Edits to a minibinder against a Derxia cupin domain-containing protein

The target was a cupin domain-containing protein from Derxia.

Target sequence: MPDTFPDLFWTSASNPASGWTPLRYTLDGAEHEFGEYTLLRERGSEGSVLQVGVWRCDKLGDTPFASEDGDETFLLLEGELLITEVASGRRHHYRAGDICTWTKGTRTVWTLTVPVRKMFVIADPAPVSP

Starting binder sequence: MKSEEEFLREFARELEEFIRELREARRKGSPLYRKYPQSFRAAERAAEEALREARRELRELEKR

Co-folded model of the target and the binder:
């Protein structure tokens, strides 16, 4: 069998419009629920892409997060979003139209002051050349 | 399903926007692209593949 994702990131590509799944995960021994997602596609034809989907959240405030399954590249579709790196304290502010990448496992705190939506790719950081 | 088609059309438009932004970052050699070129390229290819698939699905739904 090909690699499988944790359940919180695995959803059929045929998911109906009302099939939003709560994003749940454990980080540092604490359980979190942070918005909800729907997937357009699971697994790429090349084997390096794990998920393509949309995530949305209207729960304001601070939530710790790390993408443990791969690097995340996203376009912020709606709202604004502050992401703080835990290790450095460096802050990154995003608005609708902004694009960014966060590497697998990077510990962050996401701060929402308004509802947000993003389109994302979660990918294995395999080399592009070979 | 009507709502499935509507969401797929929206996702296709948003995928198109995502692809434009990814291509622009690569074309410009933006600082973020230069820091994470492999992840950006993977996202660009994945988004393009997803868009082709979404368009295929929309054609199937529109036949009904």
């Amino acid at each position: 069998m090909p690699d499988t994702f944790p359940d919180l990131f695995w959803t059929s590509a045929s998911n109906p419009a009302s099939g939003w799944t709560p994003l749940r995960y454990t980080l540092d021994g604490a359980e979190h629920e942070f918005g909800e997602y729907t997937l357009l596609r699971e697994r790429g034809s090349e084997g390096s892409v794990l998920q393509v989907g949309v995530w949305r959240c209207d729960k304001l405030g601070d939530t710790p997060f790390a993408s443990e399954d791969g690097d995340e590249t996203f376009l912020l579709l709606e709202g604004e979003l502050l992401i703080t790196e835990v290790a450095s304290g460096r802050r990154h502010h995003y608005r609708a139209g902004d694009i960014c990448t966060w590497t697998k496992g990077t510990r962050t705190v996401w701060t929402l002051t308004v509802p947000v939506r993003k389109m994302f790719v979660i990918a294995d950081p395999a080399p592009v050349s070979p | 399903m009507k709502s499935e088609e509507e969401f797929l059309r929206e996702f296709a438009r948003e995928l198109e926007e995502f692809i434009r932004e990814l291509r622009e970052a690569r074309r410009k050699g933006s600082p973020l692209y230069r820091k994470y070129p492999q992840s950006f390229r993977a996202a660009e290819r994945a988004a393009e593949e997803a868009l082709r698939e979404a368009r295929r699905e929309l054609r199937e739904l529109e036949k009904r």

Every structure and effect on binding described here was computed, not measured.

The first mutant carried F18L and Y36S. The binder's F18, on helix 1, had rested on target T73, F74, L75, I99, M119, F120 and V121, and its loop residue Y36 on target T101 and T103. The predicted hold on the target was far looser, so the starting design remained the parent. No reliable complex emerged, perhaps because both aromatic rings were lost together.

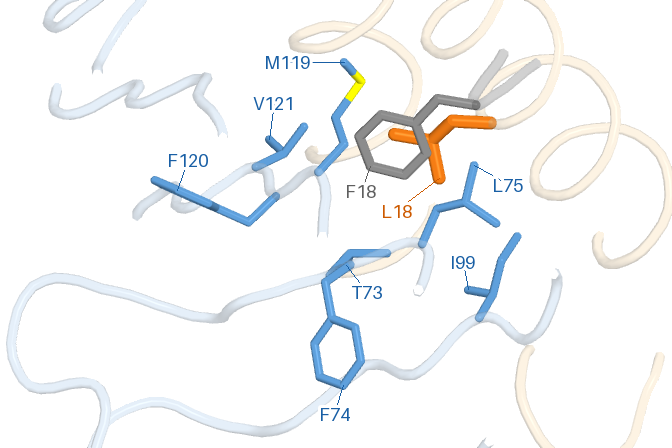
F18L beside target T73, F74, L75, I99 and M119, with the old side chain gray, the new one orange and target residues blue. Only one of the repeated predictions is pictured each time, with dashes for its possible hydrogen bonds; the text counts only contacts that most of the models share.

F11Y and E21L changed helix 1, where F11 had touched target T38, L40 and V54, and E21 had grazed target L75, G97 and I99. With these edits, predicted binding appeared enhanced, and the mutant became the parent. Y11 met target W10, P16, L40 and V54, while L21 settled against target L75 and I99. Leucine plausibly suited that nonpolar patch better than a charged glutamate, though neither edit was tested alone.

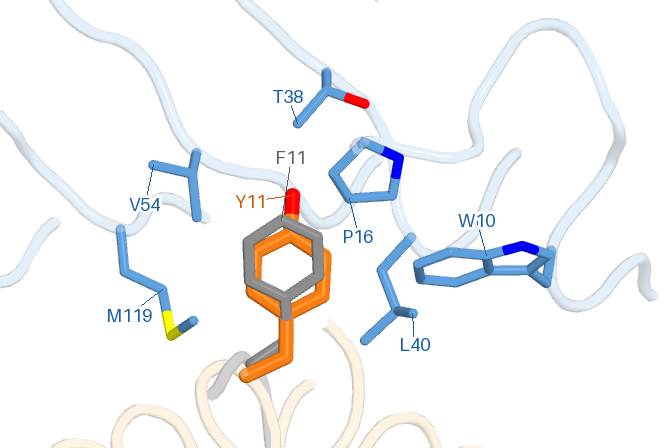
F11Y near target W10, P16, T38, L40 and V54.

E14V and L15M altered neighbors that both touched target M119; E14 also lay against target L77 and formed a salt bridge with target R117. The prediction placed this mutant far below the parent. Both new residues reached only M119, and the binder shifted. Losing the salt bridge was a likely cause, but M15 may have contributed.

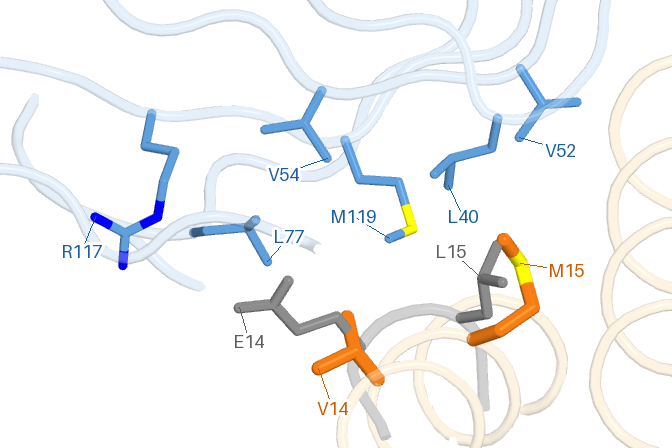
E14V and L15M near target L77, R117 and M119.

E4A and L8Q came next, early in helix 1. E4 had hydrogen-bonded to target W10, and L8 had touched target F9 and W10. Once edited, the binder was predicted to be neither tighter nor weaker, and the parent stayed. A4 made no lasting contact and Q8 kept only W10, suggesting that this edge contributed little.

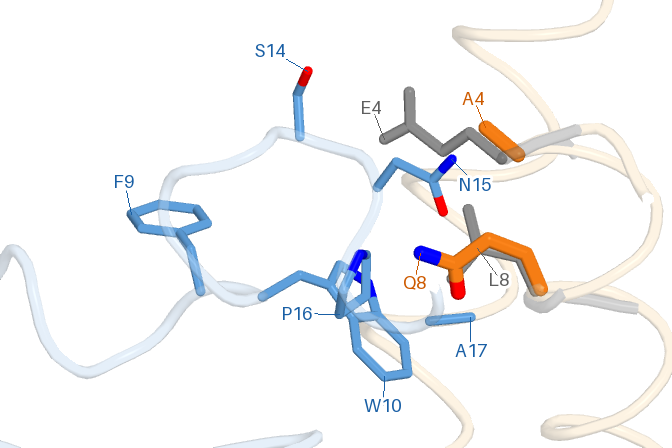
E4A and L8Q near target F9, W10 and P16.

F18L was then paired with L32G. F18 had covered target T73, F74, L75, I99 and M119, and L32, on helix 2, had touched target C100. The modelled grip was much looser. L18 retained only L75 and M119, and G32 lost steady contact. Leucine probably filled the ring's space poorly, while glycine may have destabilized its helix.

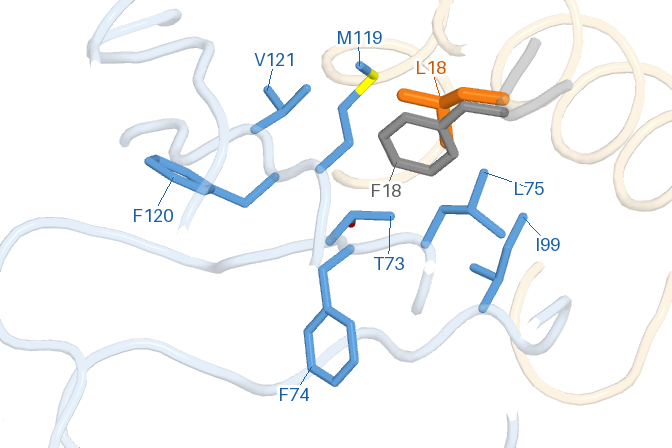
F18L among target T73, F74, L75, I99 and M119.

A43Q, A46V and E49Y all fell on helix 3. A43 had faced target T73 and V121, A46 target V49 and V121, and E49 had formed a salt bridge with target R41. In their presence, predicted binding was greatly diminished. The binder found no dependable placement, possibly because larger side chains crowded the sheet where the alanines had fitted.

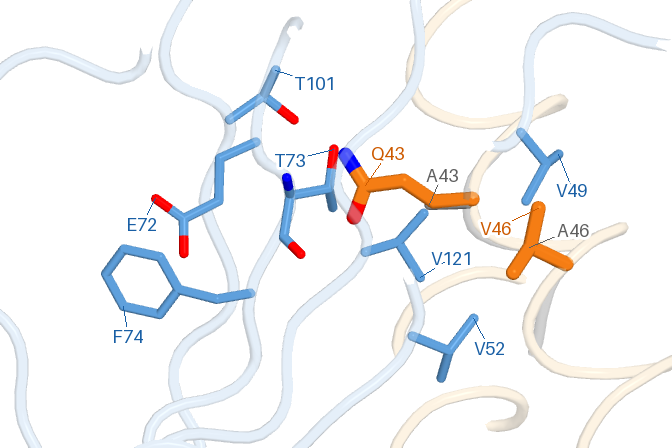
A46V and A43Q, laid onto the parent's pose, near target V49, T73 and V121.

Another mutant combined E14D, S39T and E57M. E14 had bridged to target R117 and touched L77 and M119; on helix 3, S39 had hydrogen-bonded to target D71 and E57 had touched target F9. Its predicted binding fell below the parent's. All those contacts survived, and T39 added target T101. Binder E4 lost its bond to target W10, but that had been tolerated before, so the contacts left the decline unexplained.

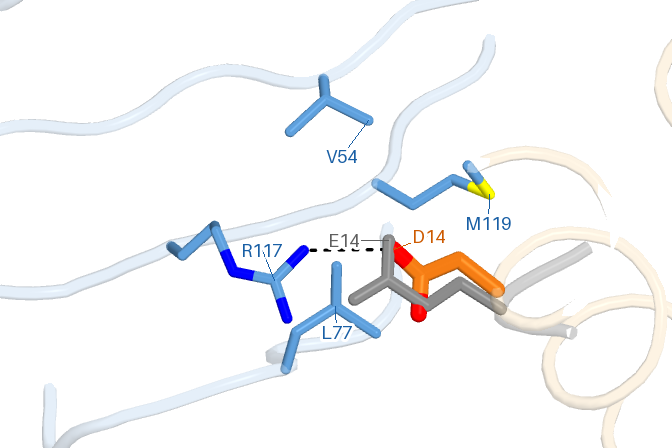
E14D near target L77, R117 and M119.

F7I on helix 1 accompanied A50V and A54L on helix 3. F7 had touched target P16 and A17, A50 had skimmed target F9 and V52, and A54 had touched F9. The binder became tighter in the prediction, and this mutant became the parent. I7 kept A17, V50 lay against target L40, R41 and V52, and L54 had no steady partner. Valine may have filled a gap, but its share could not be separated.

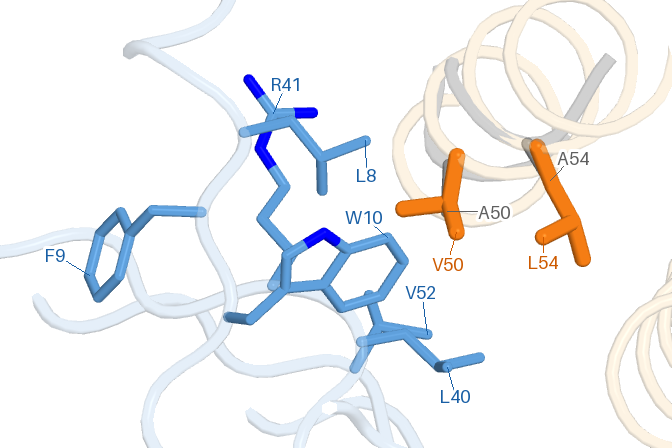
A50V and A54L near target F9, L40, R41 and V52.

Y36F and A43L replaced the tyrosine against target T101 and T103 and the alanine against target T73 and V121. The computed hold was far looser. No credible pose was found. Leucine may have been too bulky for the alanine's space, or the tyrosine's hydroxyl may have mattered.

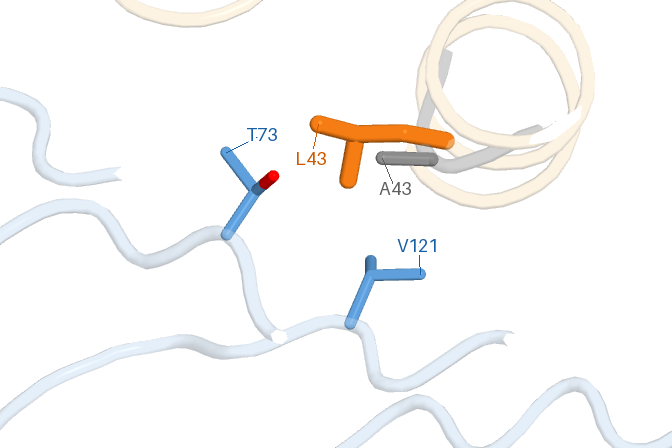
A43L beside target T73 and V121.

Y11F and V50A reversed earlier edits. Y11 had touched target P16, L40 and V54, and V50 target L40, R41 and V52. Predicted binding appeared unaffected, and the parent was kept. F11 added target W20 and T38, while A50 lost L40. Either these effects offset each other or the earlier gains owed more to the accompanying edits.

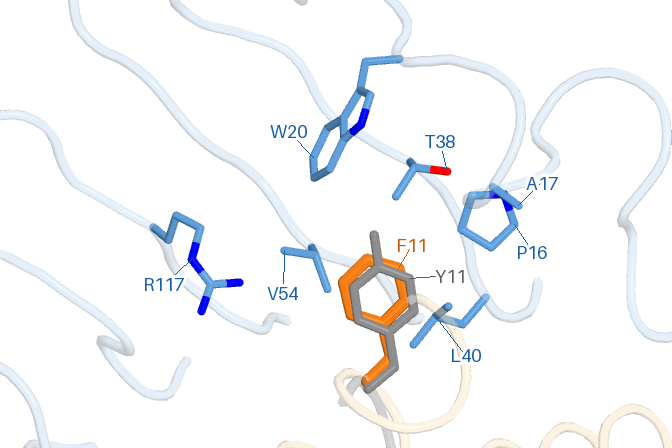
Y11F near target P16, W20, T38, L40 and V54.

F18E, A43E and V50L were tried together. F18 had occupied the patch around target L75, I99 and M119, A43 had faced target T73 and V121, and V50 target L40, R41 and V52. The mutant was predicted to rank far below the parent. It had no trustworthy pose, probably because burying carboxylates against largely nonpolar surfaces is costly.

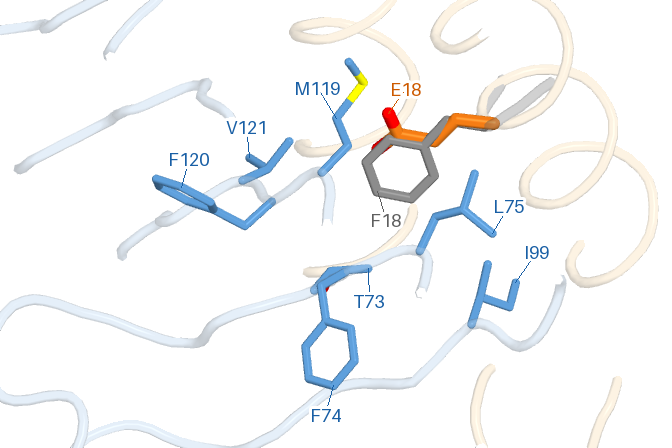
F18E, laid onto the parent's pose, among target F74, L75, I99 and M119.

E4Q and L8F returned to the start of helix 1, where E4 now lacked a steady partner and L8 only brushed target P16. The edited binder was predicted to be no tighter or weaker, and the parent stayed. Neither new residue held a contact, again suggesting a peripheral site.

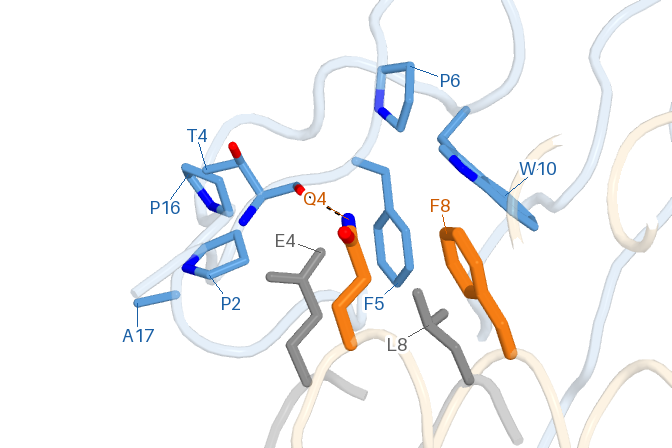
L8F and E4Q near target W10, P16 and A17.

In the mutant with F18V, A46F and V50D, the old residues had touched, respectively, the target's L75, I99 and M119 patch, its L50 and V121, and its L40, R41 and V52. The expected grip was much looser. No convincing complex formed. A cavity at 18, crowding at 46 or a buried charge at 50 could each have been responsible.

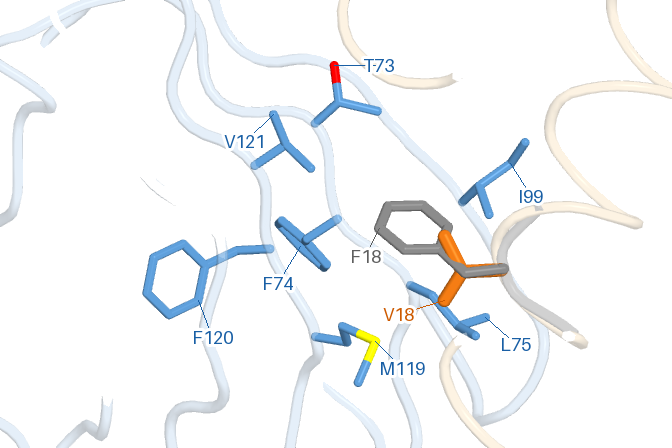
F18V, laid onto the parent's pose, among target F74, L75, I99 and M119.

L22Y on helix 1 joined E49N on helix 3. L22 had only grazed target T73 and I99, and E49 target R41. With both present, predicted binding was sharply diminished. The binder could not be placed reliably. Such light contacts did not explain this, though tyrosine may have disturbed packing between the binder's helices.

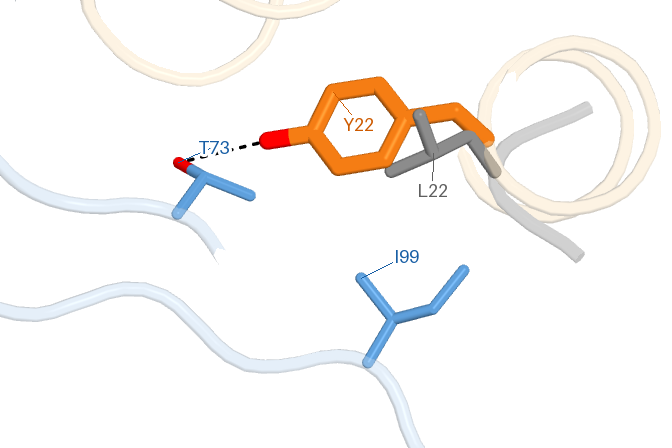
L22Y near target T73 and I99.

L32T and A42I changed a leucine lying along target I99, C100 and T101 and a helix 3 alanine that skimmed target A123. The prediction put the mutant level with the parent, which was retained. T32 merely brushed I99, while I42 reached target F5 and P125, perhaps making up the loss.

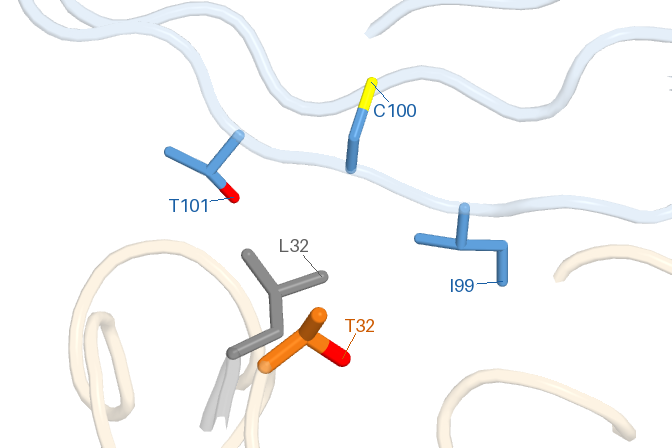
L32T near target I99, C100 and T101.

E14D was next combined with E49A and V50T. E14 had engaged target L77, R117 and M119, E49 had grazed target R41, and V50 had touched target L40, R41 and V52. The modelled binder became neither tighter nor weaker, leaving the parent in place. All three replacements kept those contacts, including the salt bridge to R117. Aspartate apparently supplied the charge, and threonine valine's shape.

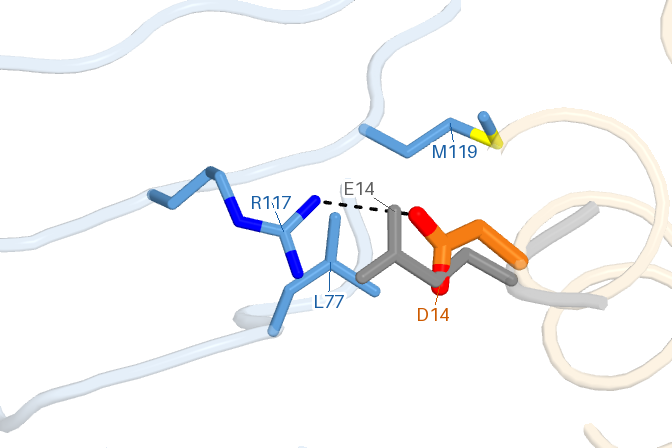
E14D beside target L77, R117 and M119.

F18M and L32Q replaced the ring on target T73, F74, L75, I99, M119 and F120 and the leucine on target I99, C100 and T101. The predicted hold was about unchanged, and the parent stayed. M18 kept F74, L75, I99 and M119, and Q32 kept C100. Long, flexible methionine may have followed the patch better than branched leucine or valine, although the accompanying edits differed.

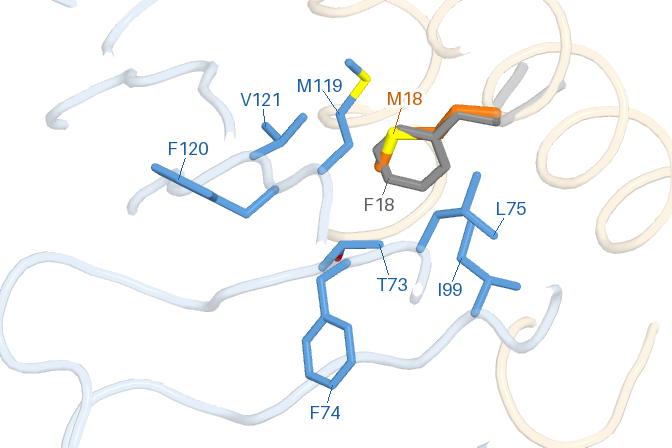
F18M among target F74, L75, I99 and M119.

E10H and L21F on helix 1 came with S39A. E10 had formed a salt bridge with target R117, L21 had touched target L75 and I99, and S39 had hydrogen-bonded to target D71. Predicted binding appeared greatly diminished. Both polar links vanished, and although F21 added target G97, binder F18 and L32 lost contacts. The missing links were a plausible cause, as was crowding by the new ring.

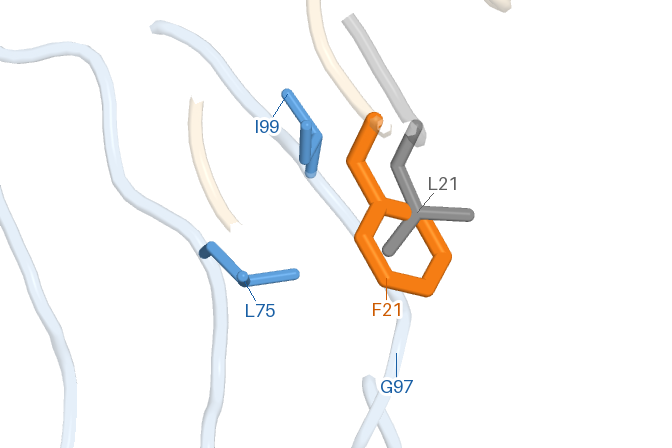
L21F near target L75, G97 and I99.

The best design overall carried F7I, F11Y, E21L, A50V and A54L. It was predicted to bind better than the starting design, with a confidently modelled interface.

Final binder sequence: MKSEEEILREYARELEEFIRLLREARRKGSPLYRKYPQSFRAAERAAEEVLRELRRELRELEKR

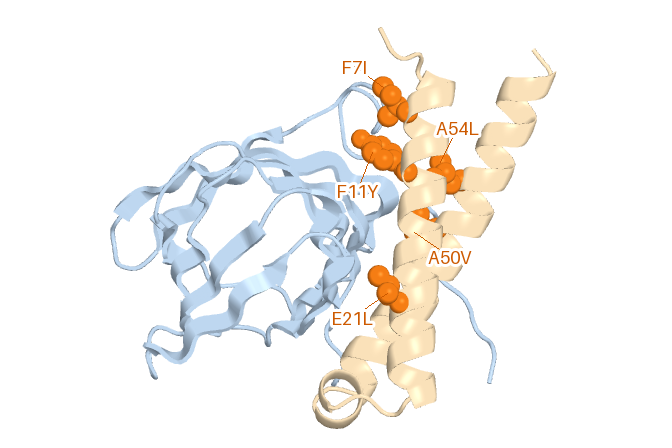
The final complex, with the target pale blue, the binder pale orange and side chains that differ from the start as orange spheres.

Taken together, the predictions favored nonpolar cover for the target's sheet, with polar links alongside, though combined edits made each assignment an inference. Binder position 18 suited phenylalanine or methionine over target F74, L75, I99 and M119, with leucine beside it at 21. Position 11 accepted either phenylalanine or tyrosine against target L40 and V54, and position 50 accepted valine, threonine or alanine near target R41 and V52. The favored designs kept acidic residues at binder 10 and 14 for target R117, S39 for target D71, Y36 for target T101 and T103, and alanines at 43 and 46 against target V121. Binder positions 4 and 8 were permissive, and 32 tolerated threonine or glutamine.

The predictions argued against mutants that enlarged binder positions 22, 43 or 46, put leucine, valine or glutamate at 18, or gave up a salt bridge to target R117.